The target was an Immunity protein 12 domain-containing protein from Bacteroidales.

Target sequence: MDFSIVSDTAGARVGELVSELRHILKNRINSKFQEYSVSIGIAVRCLPQNYNRKSFVRYTKADNYLTIDFCVTVEEYLKKYKIEQRYELGKTFLEWLKIGLQNKAFIKNNPDLDRELLLNYVTELGQKEGWFVEEIDWSLDLDK

Starting minibinder sequence: NKLEEEEKYLFESFKKALKEVIEDNKDDPESLKKSVKFVIRLYLDRYKILHGLPSDDDDWEFF

Co-folded model of the target and the binder:
């Protein structure tokens, strides 16, 4: 698996938080899921209010590439930027990861990927590093 | 105009993301290649959205 996280926020503190999350997750996810050829790319956008702020999920069959590109508001993070705001960004990140993992074309072309295991492992890594301190209730079944 | 401002912002964001992936992957040429490809893909995806150009070839879900 090629798991990547980036931000587009020039000079915003969201960019620092996304870089921290990338360092926690990228290499550990790539190692644990190395048998899978799928790529998952996540972009966290902090776009100005007057810009196009549509979030999207895109699956490209030719490259076996899932893109999750979601927007957060600058106002939201300027008002809430503290240590506790890792919860808000972390929760939003996990919600978007879950949304992207439910893409029908992605599921059809990657039937052997244990999406619940992936989501649980991301959650465990984040919790260990203090990102998802509060318990997060996932709707996915955790059956083996 | 607004479109030109958004294009400039998008390109500055692309440059920042590119610098970050180069720094993070400088010691792993295979990871560097993959990360750079992803950053280029992200730039092109947002460029298409900005110009109203998403193709029917891709499975796009907008929110």

All structures and binding outcomes described here were predicted by computation, and none was measured.

## Step 1: Leu10 to Val

Leu10, in the binder's first helix, only grazed the target's Arg45. Shortening it to Val was predicted to weaken binding. Val10 made no lasting contact with the target, although the binder's Ser13 gained a hydrogen bond to Arg45. So faint a lost contact hardly explained the result. Val's branching next to the backbone suits a helix less well than Leu, which may have mattered. The starting sequence remained the working design.

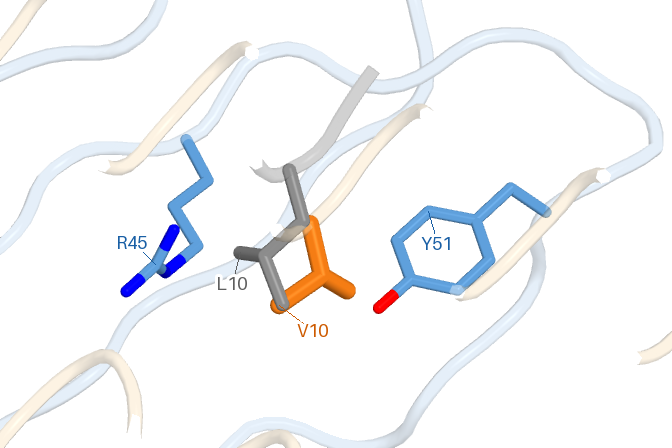
Leu10 to Val near the target's Arg45 and Tyr51, with the old side chain in gray, the new one in orange and target residues in blue. In every panel, a dashed line is a polar contact in that particular model; a bond that most other predictions lack is treated as absent in the text.

## Step 2: Arg41 to Lys and Arg46 to Tyr

Both edits lay in the binder's second helix. Arg41 formed a salt bridge with the target's Asp63, hydrogen-bonded to Thr60 and lay against Tyr65, close to the like-charged Arg58. Arg46 paired with the target's Asp69, hydrogen-bonded to the Lys54 backbone and touched Arg45 and Phe56.

The pair was predicted to be deleterious and was dropped. Lys41 kept Thr60 and Tyr65 but lost the salt bridge, while Tyr46 touched only the target's Arg45 and Arg53. Arginine's broad guanidinium group can span partners that lysine's single amine cannot, a plausible cost at position 41, though the two edits could not be separated.

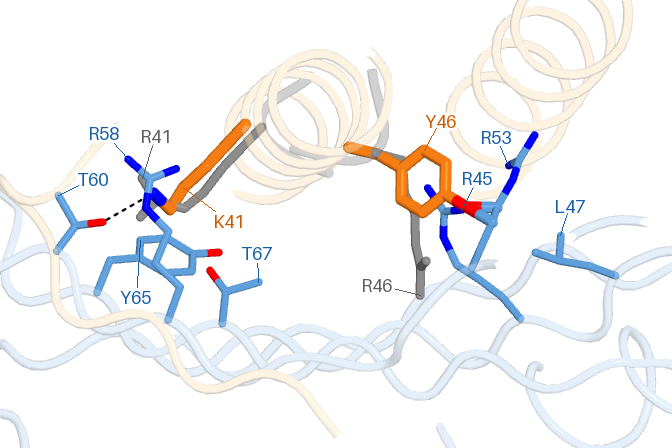
Arg41 to Lys and Arg46 to Tyr, with the target's Arg45, Arg53, Arg58, Thr60 and Tyr65.

## Step 3: Lys16 to Tyr and Glu23 to Arg

In the binder's first helix, Lys16 rested on the target's loop residues Thr9 and Ala10 and hydrogen-bonded to the Thr9 backbone. Glu23 had no consistent partner on the target.

Together the edits were expected to enhance affinity, and both entered the working design. Tyr16 lay against the target's Asp8 and Thr9, while Arg23 also stayed clear of the target. A flat, rigid ring may have covered this loop better than a flexible lysine. An indirect effect of reversing the charge at position 23 was also possible, so the gain belonged to the pair.

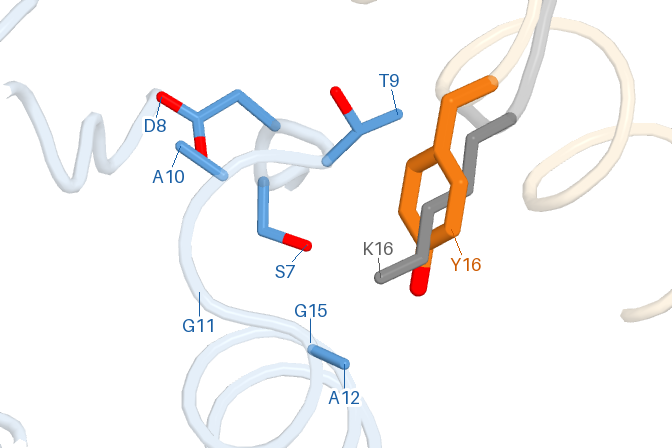
Lys16 to Tyr beside the target's Ser7, Asp8, Thr9 and Ala10.

## Step 4: Phe38 to Tyr

Phe38, in the binder's second helix, sat on a patch of target strands formed by Ser4, Val6, Gly41, Ile42 and Tyr65. Adding a hydroxyl to make Tyr was predicted to be damaging, and Phe stayed.

Tyr38 kept most of that packing and made hydrogen bonds to the backbone of the target's Gly41, Ile42 and Ala43. These probably failed to repay the cost of stripping water from the hydroxyl and fitting it into a snug site. New hydrogen bonds need not bring a net gain.

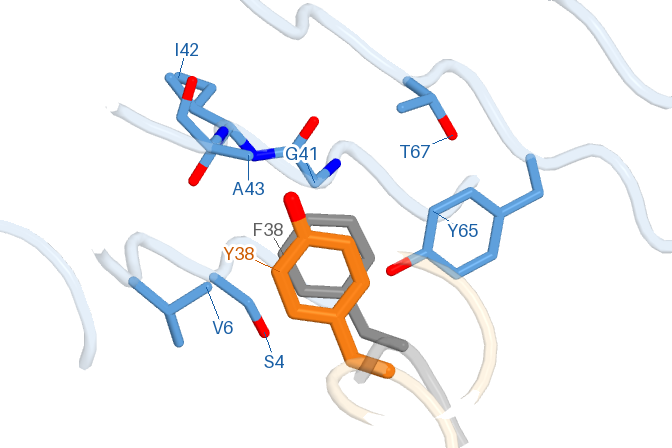
Phe38 to Tyr among the target's Ser4, Val6, Gly41, Ile42, Ala43 and Tyr65.

## Step 5: Phe63 to Val

The binder's C-terminal Phe63 made a backbone hydrogen bond with the target's Ser55 and nestled against Ser55, Val57, Trp96 and Ile99. Replacing it with Val was expected to reduce affinity, so the edit was set aside.

Val63 preserved the backbone bond, but its side chain reached only the target's Trp96. It was probably too small to cover this hydrophobic site between a strand and a helix.

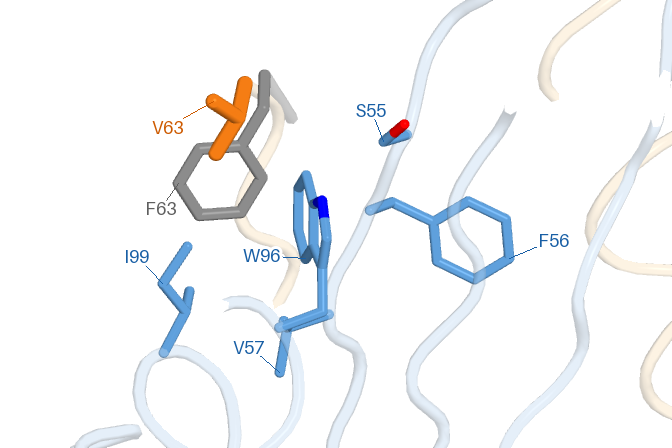
Phe63 to Val with the target's Ser55, Val57, Trp96 and Ile99.

## Step 6: Glu12 to Arg and Arg46 to Met

The binder's Glu12, in the first helix, just brushed the target's Thr9. Arg46 in the working design bridged to the target's Asp69 while lying against the like-charged Arg45.

This combination was expected to hurt binding and was not kept. Arg12 found no stable partner, and Met46 exchanged the salt bridge for packing with the target's Arg45, Arg53 and Phe56. Because Met46 shed a likely repulsion along with an attraction, the contacts did not reveal which edit was responsible.

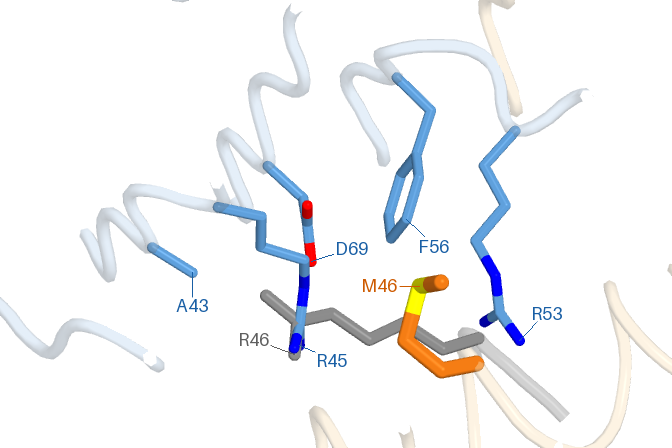
Arg46 to Met near the target's Arg45, Arg53, Phe56 and Asp69.

## Step 7: Glu6 to Ala and Arg41 to Leu

Early in the binder's first helix, Glu6 leaned on the target's Tyr51 and hydrogen-bonded to the Asn52 backbone. Arg41 engaged the target's Thr60, Asp63 and Tyr65.

These edits were predicted to weaken binding greatly and were discarded. Ala6 still touched Tyr51 but could not form the hydrogen bond, and Leu41 lost hold of the target altogether. A short nonpolar side chain seemed a poor match for the polar site around Asp63, although the edit at position 6 may have added to the loss.

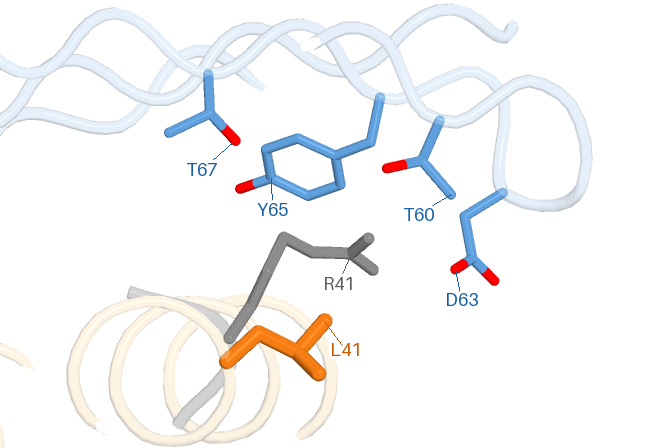
Arg41 to Leu with the target's Thr60, Asp63 and Tyr65.

## Step 8: Tyr9 to His

Tyr9, in the binder's first helix, hydrogen-bonded to the backbone of the target's Ala10 and Cys46 and touched Ala10, Leu47 and Tyr51. The edit to His was predicted to be neutral, and the working design kept Tyr.

His9 retained only the contact with the target's Tyr51. Perhaps a ring against that residue supplied most of the position's value, while the hydroxyl's bonds did little more than replace bonds to water.

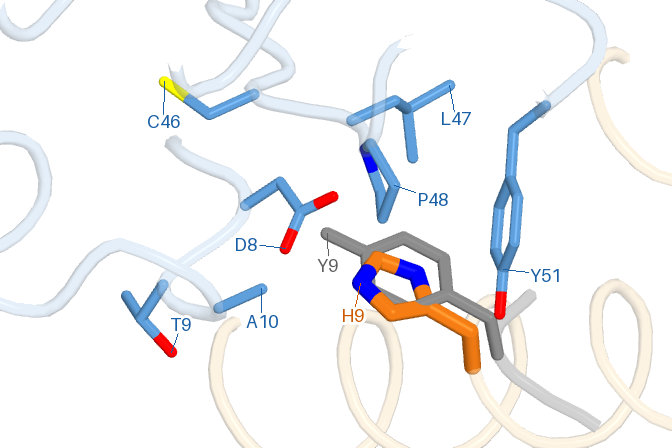
Tyr9 to His beside the target's Ala10, Cys46, Leu47 and Tyr51.

## Step 9: Asp24 to Leu and Leu42 to Ile

Asp24, in the binder's first helix, formed a salt bridge with the target's Arg22. Leu42, in the second, rested against the target's Ala43 and Asp69.

The two edits were expected to reduce affinity and went no further. Leu24 scarcely reached Arg22, and Ile42 kept only Ala43. Nearby, the binder's Glu20 lost its own bridge to Arg22, and Asn25 its hydrogen bond to the target's Lys26. The unraveling of this polar cluster was a plausible cause, but Ile's different branching may also have contributed.

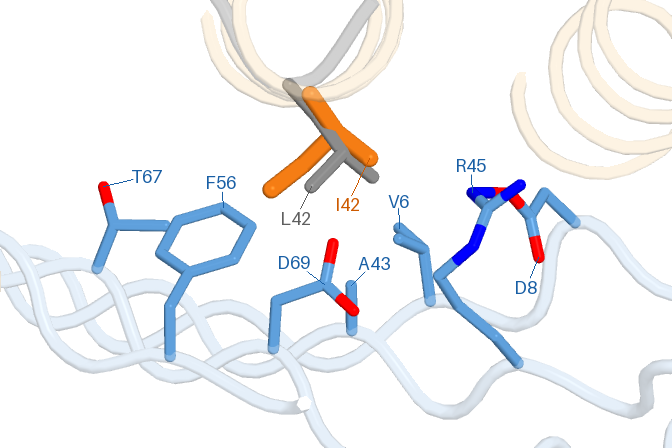
Leu42 to Ile with the target's Ala43 and Asp69.

## Step 10: Ser13 to Asn and Tyr16 to Lys

On successive turns of the binder's first helix, Ser13 touched the target's Asp8, and Tyr16 covered Asp8 and Thr9. Lengthening the former and restoring Lys at the latter was predicted to be deleterious, and neither edit was retained.

Asn13 gained a hydrogen bond to Asp8, but Lys16 touched only the target's Ala10, and the binder's Glu20 again lost its bridge to the target's Arg22. Since Arg23 was still present, the result supported a role for the Tyr16 ring, although Asn13 kept this from being a clean test.

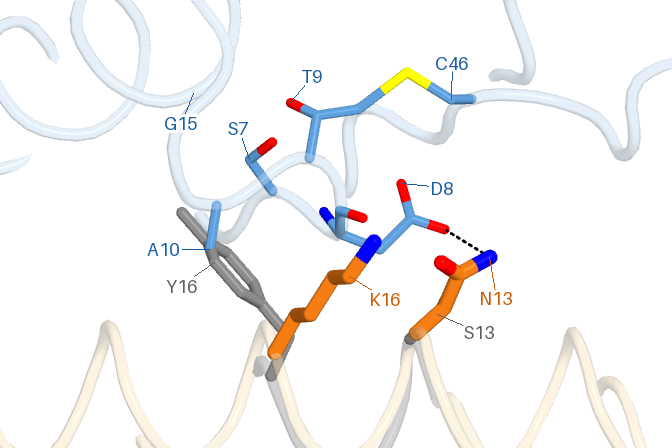
Ser13 to Asn and Tyr16 to Lys near the target's Asp8, Thr9 and Ala10.

## Step 11: Ala17 to Tyr and Arg41 to Tyr

Ala17, in the binder's first helix, made only glancing contact with the target's Ser7. Arg41 held its usual target partners, Thr60, Asp63 and Tyr65.

Placing Tyr at both positions was predicted to be severely damaging, and the working design stood. Tyr17 pressed against the target's Val6, Ser7, Asp8 and Arg45, possibly crowding a space suited to Ala. Tyr41 hydrogen-bonded to Asp63 but offered it no opposite charge, and let go of Thr60 and Tyr65. Either edit could have been costly.

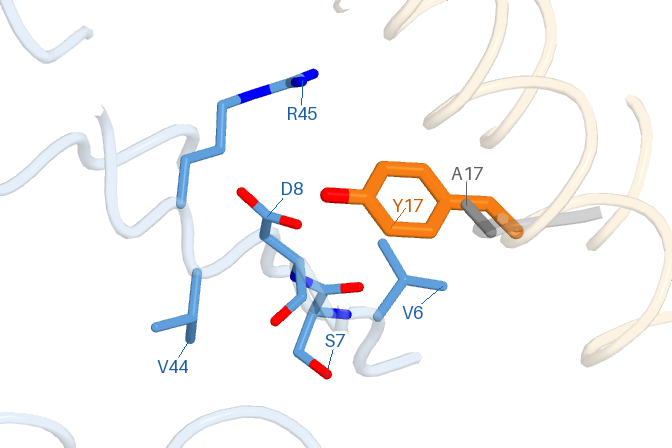
Ala17 to Tyr against the target's Val6, Ser7, Asp8 and Arg45.

## Step 12: Asp58 to Leu and Asp59 to Thr

These residues lay in the loop leading to the binder's short strand. Asp58 had no persistent target contact in the working design, while Asp59 made a backbone hydrogen bond with the target's Tyr59.

The edits were expected to hurt binding and were rejected. Leu58 found no partner, and Thr59 lost the backbone bond, merely skimming the target's Val57. Side chains can steer a backbone, so the edits may have reshaped the loop and loosened the start of the strand pairing.

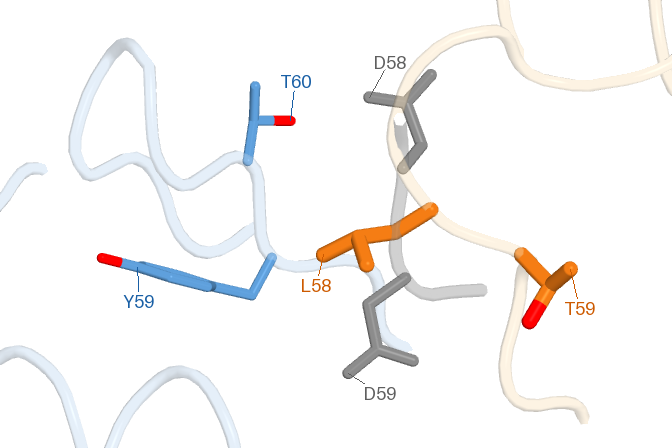
Asp58 to Leu and Asp59 to Thr near the target's Tyr59 and Thr60, with the old binder laid onto the new pose.

## Step 13: Phe62 to Ile

Phe62, in the binder's strand, lay against the target's Phe56. The edit to Ile was predicted to be tolerated, with no clear change in binding, so Phe was retained.

Ile62 touched the target's Lys54 instead of Phe56. The contact between the rings appeared dispensable, perhaps because Ile is also hydrophobic and is well suited to a strand.

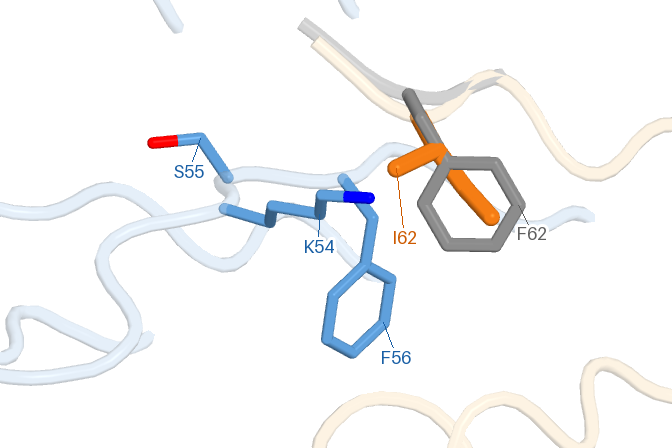
Phe62 to Ile with the target's Lys54, Ser55 and Phe56.

## Step 14: Phe62 to Asp

The binder's Phe62, still resting on the target's Phe56, was next replaced with Asp. This was predicted to weaken binding, and the working design was unchanged.

Asp62 touched the target's Lys54 and formed a salt bridge with it. Ile had also left Phe56, at no clear cost, so the likelier explanation lay in Asp itself. It favors strands poorly and is costly to strip of water, and the salt bridge apparently did not compensate.

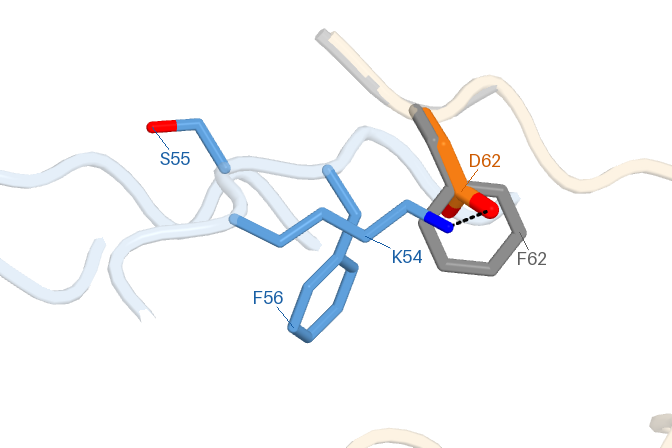
Phe62 to Asp with the target's Lys54, Ser55 and Phe56.

## Step 15: Arg46 to Val

The binder's Arg46, paired with the target's Asp69 and close against Arg45, was changed on its own to Val. The edit was predicted to be neutral and was not adopted.

Val46 gave up the salt bridge and settled against the target's Arg53 and Phe56. New packing and relief from Arg45's positive charge may have balanced the loss. The missing Asp69 bridge alone was therefore unlikely to explain steps 2 and 6, which cast more suspicion on their accompanying edits without clearing Tyr46 or Met46.

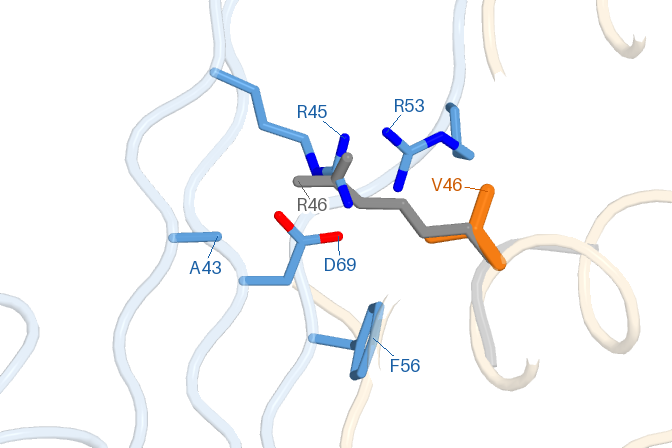
Arg46 to Val near the target's Arg45, Arg53, Phe56 and Asp69.

## Step 16: Asn25 to Glu

Asn25, at the end of the binder's first helix, hydrogen-bonded to the target's Lys26. Changing it to Glu was predicted to be beneficial, and the edit joined the working design.

Glu25 formed a salt bridge with Lys26 and lay along both Arg22 and Lys26 on the target's helix. The binder's neighboring Asp24 also gained a hydrogen bond to the target's Ser19. A longer, negatively charged side chain probably complemented this basic surface better than a neutral amide.

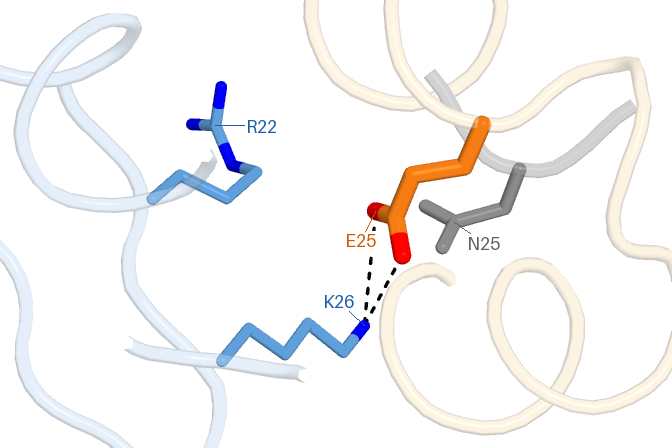
Asn25 to Glu with the target's Arg22 and Lys26.

## The resulting design and the target's preferences

The best design overall carried Lys16 to Tyr, Glu23 to Arg and Asn25 to Glu. It was predicted to bind far more strongly than the starting design, and its interface was modelled with confidence.

Final sequence: NKLEEEEKYLFESFKYALKEVIRDEKDDPESLKKSVKFVIRLYLDRYKILHGLPSDDDDWEFF

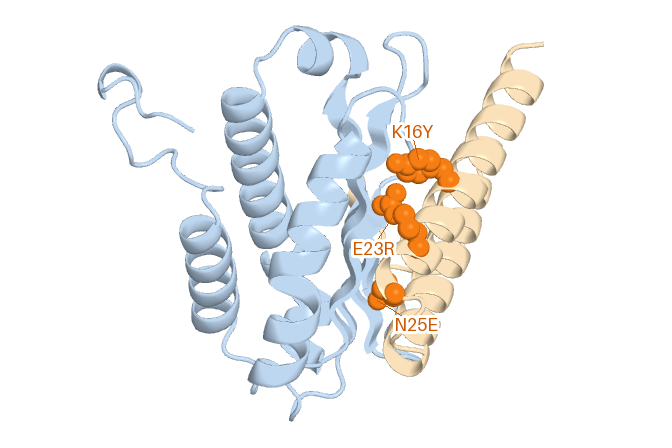
The whole final complex, with the target in pale blue, the binder in pale orange and the side chains that differed from the start as orange spheres.

The predictions favored large hydrophobic anchors at binder positions 38 and 63: Phe without a hydroxyl near the target's Val6 and Ile42, and Phe rather than a small side chain against Val57, Trp96 and Ile99. Backbone bonds from binder residues 59, 61 and 63 fastened the tail along the target's strand, while Asp45, Ile49 and Trp60, none of them varied, covered the target's Phe56.

They also favored acidic binder residues at 20, 24 and 25 facing the target's Arg22 and Lys26, with the clearest evidence for Glu25. Paired edits suggested Tyr at binder position 16 over the target's Asp8 and Thr9, and Arg at 41 to reach Thr60, Asp63 and Tyr65. Every replacement of Arg41 accompanied a predicted loss, though none was tried alone.

There was latitude in the binder for His at 9, Val at 46 and Ile at 62. The predictions argued against Val at 10 and Asp at 62 and, less certainly, against bulk at 17 or disturbing the loop at 58 and 59. Extra hydrogen bonds or salt bridges were favored only when the new side chain also appeared to suit its surroundings.